Client: My starting design is a nanobody against an ABM domain-containing protein from Actinomycetota.

The target sequence is: MFVITRHTCPEQPEFLVNVKKMVAVLAKEPGFIEVLVGRSPDDAQTLVIVQKWDSIGNARRALNSGKNRMDVWPVMSSAQDEPTMFETLFEFKDGFGTDFESVLNQN

The starting nanobody is: QVQLQESGGGLVQAGGSLRLSCAASGSIKSYAITTWYRQAPGKQREWVATMRGNWLMMYASSVEGRFTLSRDNAKNTVYLQMNSLKPEDTAVYYCNLRQGGVDYWGQGTQVTVSS

Modelled complex:
Amino acid sequence: MFVITRHTCPEQPEFLVNVKKMVAVLAKEPGFIEVLVGRSPDDAQTLVIVQKWDSIGNARRALNSGKNRMDVWPVMSSAQDEPTMFETLFEFKDGFGTDFESVLNQN
Amino acid sequence: QVQLQESGGGLVQAGGSLRLSCAASGSIKSYAITTWYRQAPGKQREWVATMRGNWLMMYASSVEGRFTLSRDNAKNTVYLQMNSLKPEDTAVYYCNLRQGGVDYWGQGTQVTVSS
């Protein structure tokens, strides 16, 4: 699964420092896989953070952990009001495709 | 066009509990940002708590550990559970809903905590 947040950020070097601090504490949490931070060429003030986690539950626990709040809140408080949590349905990597069963189709 | 209705305010003794509700007339998006503010007479409006979708909950230091956010998507309602209430929690409480880049506000509900 992955977490996507978009941020309008006029002070990008400082924001990226804060993102790296956040990643340092999240990377120690169960289920963390990887993170990418990108900037839009179509809107240079917009940054995206893409986090990959093994489960929605582990991502939520890590983001809401009291020990992480000092490093998470400064970054995530600026996330835009958009869909954020995504289950992986298909992954193509290293020449191989993998389909994943959607848990949203259950109850 | 979403309309918000706060409820659950009232008079309670110090140490008591109240649950505020913020009911929406339409669907609350799963990613919506819900924020509670409060304002005492003659004071500036104060941030209380924010729920970003169902993935991040944030609280002002003055209420952390005492107040808890939750939501019921089937009822289009967000809740603020207020425990261990103090006289300084006395205020009008407002909910804000942000979705699709638009802010919606309720009318407020009065909370009065007597000593």

How does it sit?

Consultant: Every structure and outcome here is computed, not measured. Numbering is sequential along each chain, not an antibody scheme.

CDR2 supplies much of the interface. Its Trp55 nestles among the target's Thr5, Leu63, Met76, Ala79, Thr84 and Met85, while its Arg52 hydrogen-bonds to the backbone of target Met76, Ser77 and Ala79. CDR1 and CDR3 meet a target loop around Asp81, and framework Glu64 forms a salt bridge with target Arg69. I compare each variant with the parent sequence, meaning the best design so far.

Client: What happens with Met58 to Gly, in CDR2?

Consultant: It scores level with the parent sequence, so Met stays. Met58 rests against the target's helical Trp73 and Ser77, whereas Gly only grazes Arg69 and Trp73. Binder Trp47 and Thr50 take up contact with Trp73, but binder Arg98 loses its salt bridge to target Asp81. Gains and losses may cancel.

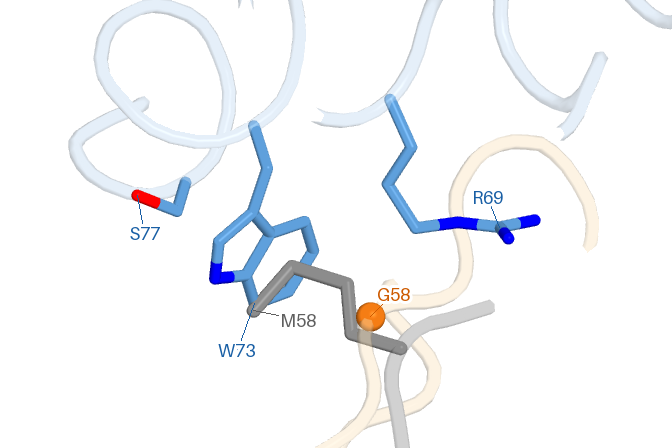
Met58 to Gly near target Arg69, Trp73 and Ser77, with the old side chain gray, the new one orange and target residues blue. These views use one predicted model apiece and draw its polar contacts as dashes; some don't hold up in repeat predictions, and the text doesn't count them.

Client: And Gly53 to Phe, also in CDR2?

Consultant: That scores below the parent sequence and is dropped. Gly53 has no stable target contact, and with Phe the nanobody cannot be placed reliably. The ring may not fit among its present neighbours.

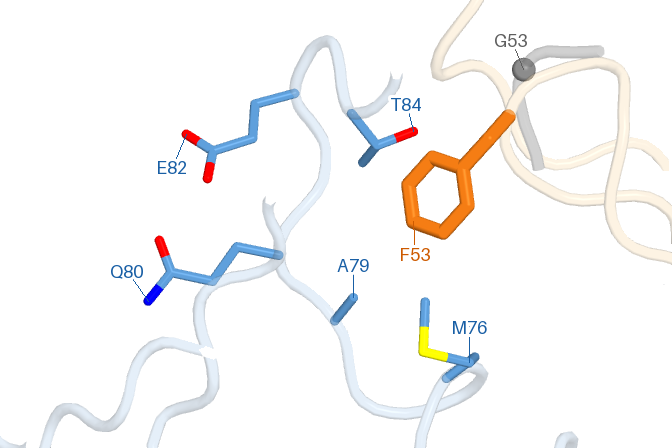
Gly53 to Phe, with target Met76, Ala79, Gln80, Glu82 and Thr84.

Client: What about Ile33 to Val, in CDR1?

Consultant: The score is essentially unchanged, and Ile remains. Both side chains lie against target Asp81, and neither can pair with its charge, so one carbon fewer seems to matter little.

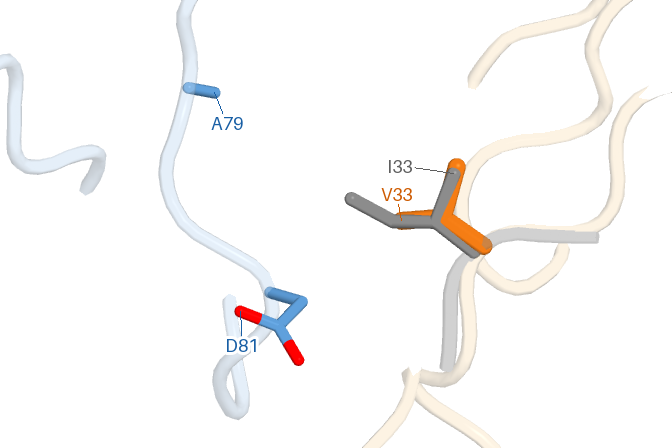
Ile33 to Val beside target Ala79 and Asp81.

Client: Suppose Arg52 to Tyr comes with Leu56 to Val, both in CDR2?

Consultant: The pair scores far below the parent sequence and is discarded. Arg52's bonds to the target backbone and Leu56's contact with target Met76 give way to no dependable binding arrangement. Either edit could be responsible.

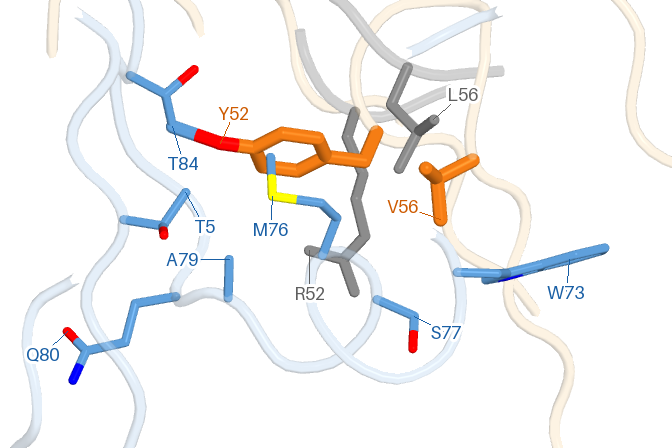
Arg52 to Tyr and Leu56 to Val, with target residues including Trp73, Met76, Ser77 and Ala79.

Client: How does Asn54 to Gln fare in that loop?

Consultant: It scores about the same, so Asn is retained. Asn54 hydrogen-bonds to target Arg60, which the longer Gln merely brushes. That bond appears to contribute little.

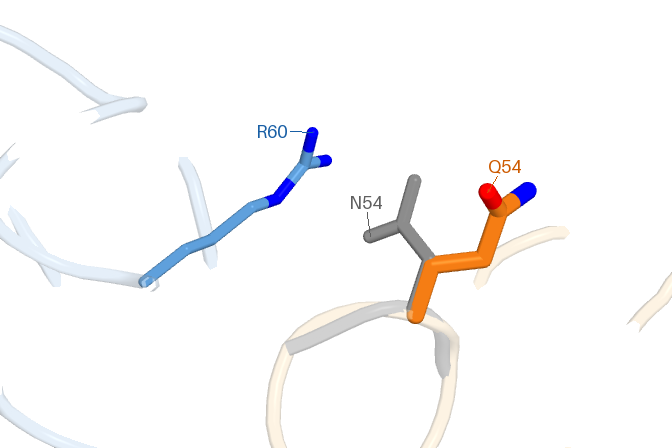
Asn54 to Gln near target Arg60.

Client: And Ile33 to Arg?

Consultant: This scores above the parent sequence and replaces it. Arg keeps Ile's packing against target Asp81 and adds a salt bridge, and binder Arg52 now pairs with Asp81 too. Positive charge plausibly suits this acidic loop better than the hydrocarbon of Ile or Val.

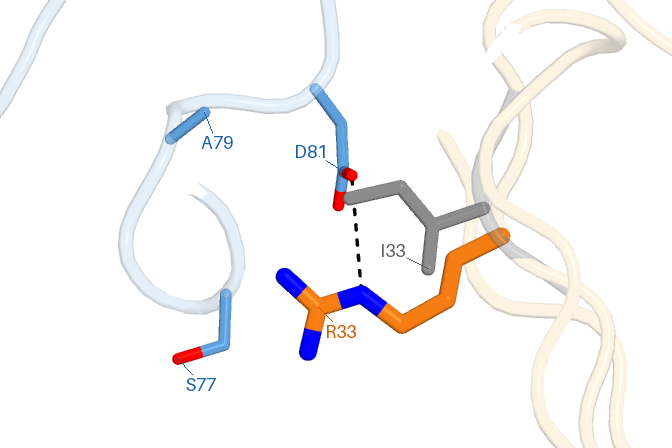
Ile33 to Arg, with target Ser77, Ala79 and Asp81.

Client: What of Arg33 to Ser together with Leu56 to Tyr?

Consultant: That variant scores far below the parent sequence, and neither edit is kept. No convincing complex emerges. Ser cannot reproduce Arg33's salt bridge to target Asp81, and Tyr may be too bulky where Leu56 meets target Met76, but the two effects cannot be separated.

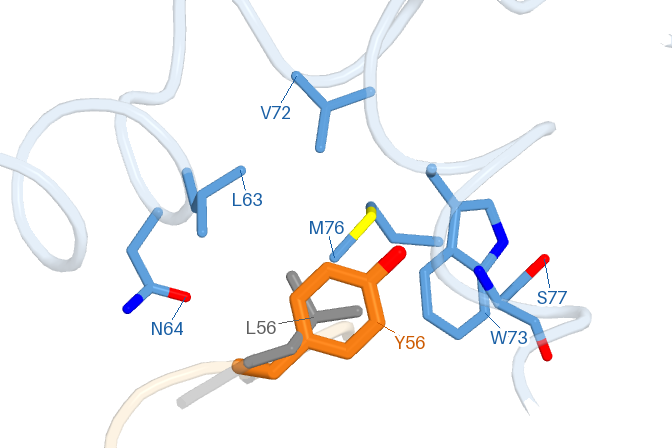
Leu56 to Tyr, with target residues including Leu63, Asn64, Trp73 and Met76.

Client: And Arg52 to Leu together with Gly53 to Phe?

Consultant: Together they score far above the parent sequence, and both carry forward. Leu52 gives up Arg's backbone bonds and salt bridge and lies against target Ser77. Phe53 reaches target Met76, Ala79 and Thr84, where Gly offered no lasting contact. Binder Arg33 takes over the hydrogen bonds to the backbone of target Ser77 and Ala79.

Phe53 scores below its parent sequence when binder positions 33 and 52 hold Ile and Arg, so context matters. Perhaps Leu52 makes room for the ring while Arg33 handles the polar work, though no variant isolates Leu52.

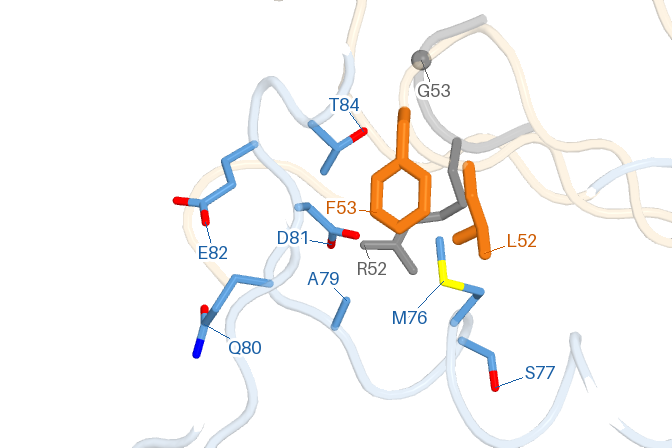
Arg52 to Leu and Gly53 to Phe, with target residues including Met76, Ser77, Ala79, Asp81 and Thr84.

Client: What does Met58 to Gly do in this background?

Consultant: Here it scores above the parent sequence and is adopted. Met's packing on target Trp73 and Ser77 again shrinks to a glancing touch on Arg69 and Trp73. However, binder Thr50 and Leu52 now meet Trp73, and binder Phe53 trades target Met76 for Thr5, on a strand. Removing the side chain may let the remodelled CDR2 settle more snugly.

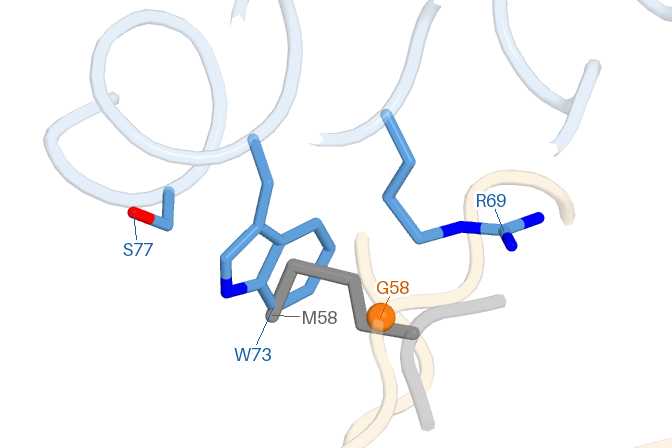
Met58 to Gly, with target Arg69, Trp73 and Ser77.

Client: How about Tyr59 to Leu in CDR2, plus Arg98 to Thr in CDR3?

Consultant: They score below the parent sequence and are set aside. Leu leans on target Arg69 just as Tyr does, while Thr loses Arg98's faint contact with target Asp81. An aromatic ring may suit Arg69 better, or Arg98's charge may help near the acidic loop. The contacts do not settle it.

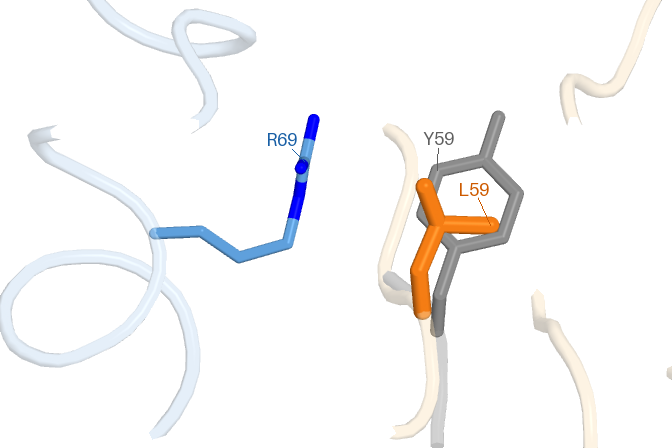
Tyr59 to Leu beside target Arg69.

Client: And Phe53 to Val?

Consultant: Val scores far below the parent sequence, so Phe stays. The ring spans target Thr5, Ala79 and Thr84, but Val reaches only Thr84. Binder Leu52 also loses target Ser77, and binder Trp55 loses target Val3 and Met76. The ring seems both to fill this space and to support its neighbours.

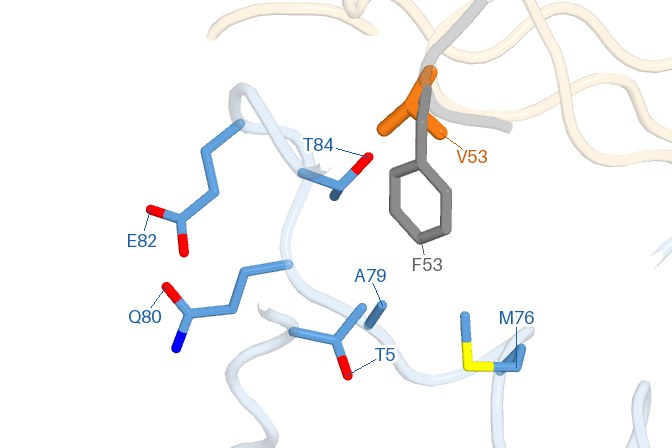
Phe53 to Val, with target residues including Thr5, Ala79 and Thr84.

Client: What about Tyr31 to Phe in CDR1, with Leu52 to Gly?

Consultant: The combination scores far below the parent sequence and is rejected. Tyr31 lies along target Asp81, Glu82 and Pro83, and Leu52 against target Trp73 and Ser77, but the variant has no trustworthy placement. Losing Leu's whole side chain seems more drastic than losing Tyr's hydroxyl, although neither edit appears alone.

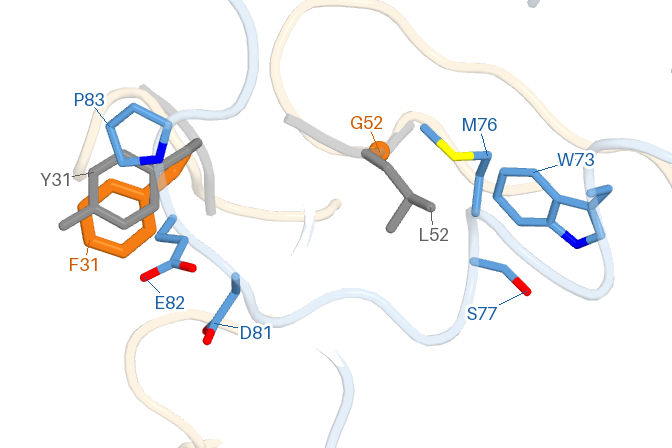
Tyr31 to Phe and Leu52 to Gly, with target residues including Trp73, Ser77, Asp81, Glu82 and Pro83.

Client: And Phe53 to Leu alongside Trp55 to Tyr?

Consultant: This scores far below the parent sequence, which is retained. Leu53, like Val, touches only target Thr84. Tyr55 preserves Trp's hydrogen bonds to target Asn64 and Thr84 and its packing on Arg60 and Met85, but loses Val3, Leu63 and Met76. Since those bonds survive, lost nonpolar contact is the likelier cause, though I cannot divide it between the edits.

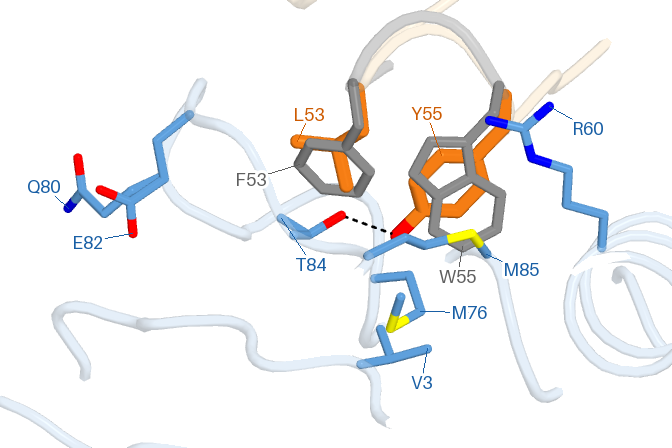
Phe53 to Leu and Trp55 to Tyr, with target residues including Val3, Arg60, Met76, Thr84 and Met85.

Client: How does Leu56 to Met compare?

Consultant: It scores on a par with the parent sequence, and Leu stays. Both side chains touch the target's helical Leu63, Trp73 and Met76. Flexible, nonpolar Met apparently covers that patch just as well.

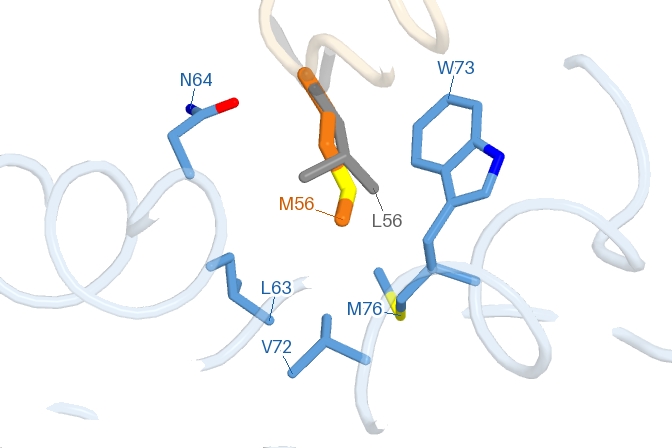
Leu56 to Met, with target residues including Leu63, Trp73 and Met76.

Client: Suppose Tyr31 to Asn is paired with Arg98 to Asn?

Consultant: That scores below the parent sequence and is not carried forward. Asn31 hydrogen-bonds to the backbone of target Asp81 and still touches Glu82, but lacks Tyr's packing on Asp81 and Pro83. Asn98 loses Arg's marginal contact with Asp81. The new bond may not make up for the missing ring, the missing charge, or both.

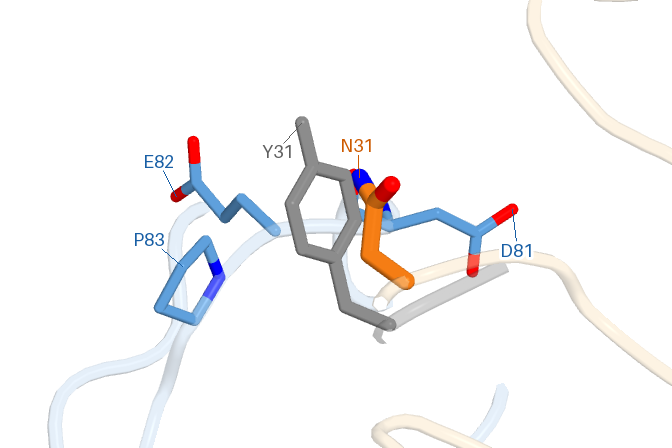
Tyr31 to Asn beside target Asp81, Glu82 and Pro83.

Client: And Leu56 to Val on its own?

Consultant: It scores far below the parent sequence, so Leu is kept. Val still meets target Trp73 and Met76 but no longer Leu63, and binder Trp55 loses target Met76. Since Met is tolerated here, the site seems to need more reach than short, branched Val provides.

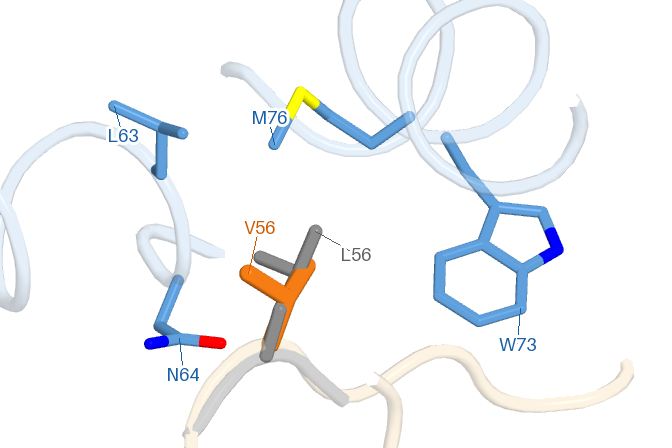
Leu56 to Val, with target Leu63, Asn64, Trp73 and Met76.

Client: What about Leu52 to Ser with Phe53 to Thr?

Consultant: These score far below the parent sequence, and neither is taken up. The complex can no longer be modelled with confidence. Small polar side chains probably cannot replace Leu52 against target Trp73 and Ser77, or Phe53 against target Thr5, Ala79 and Thr84, though their separate effects are unknown.

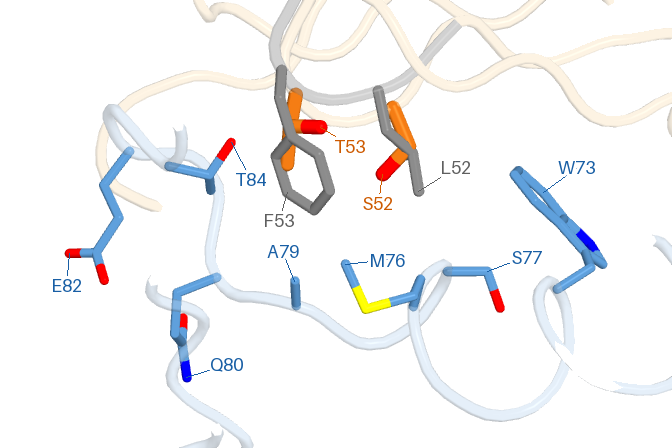
Leu52 to Ser and Phe53 to Thr, with target residues including Trp73, Ser77, Ala79 and Thr84.

Client: Which design is best overall?

Consultant: The one combining Ile33 to Arg, Arg52 to Leu, Gly53 to Phe and Met58 to Gly. It scores far above the starting design, and its interface is predicted with confidence.

Its sequence is: QVQLQESGGGLVQAGGSLRLSCAASGSIKSYARTTWYRQAPGKQREWVATMLFNWLMGYASSVEGRFTLSRDNAKNTVYLQMNSLKPEDTAVYYCNLRQGGVDYWGQGTQVTVSS

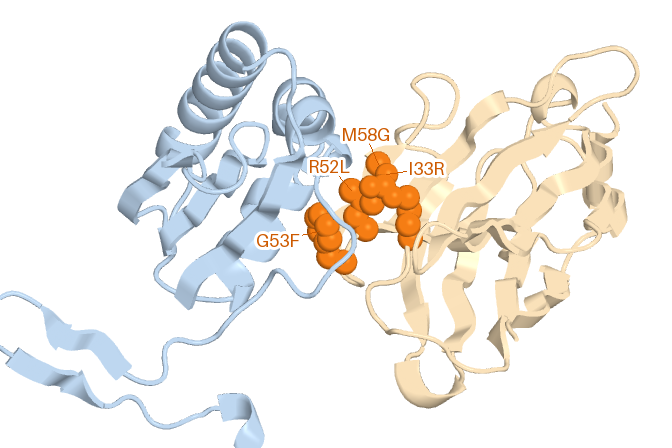
The whole final complex, with the target pale blue, the binder pale orange and side chains that differ from the start as orange spheres.

Client: So what does this target want from a binder?

Consultant: The predictions favor a large nonpolar CDR2 surface with charge pairing at its edges. In the binder, that means Phe53 against target Thr5, Ala79 and Thr84, and Trp55 among target Val3, Arg60, Leu63, Met76 and Met85. Binder position 56 suits Leu or Met, long enough to reach target Leu63. Leu52 accompanies Phe53, and in that setting Gly58 is favored, with binder Trp47, Thr50 and Leu52 covering target Trp73.

At the edges, the predictions favor binder Arg33 paired with target Asp81. The best design also keeps its Tyr31 along that loop, and its Tyr59 and Glu64 against target Arg69.

They argue against shrinking binder Phe53, shortening Leu56 to Val, or introducing Phe53 without the accompanying edits at 33 and 52. Replacing binder Tyr31, Leu52, Trp55, Tyr59 or Arg98 also looks risky, though that evidence comes only from paired edits.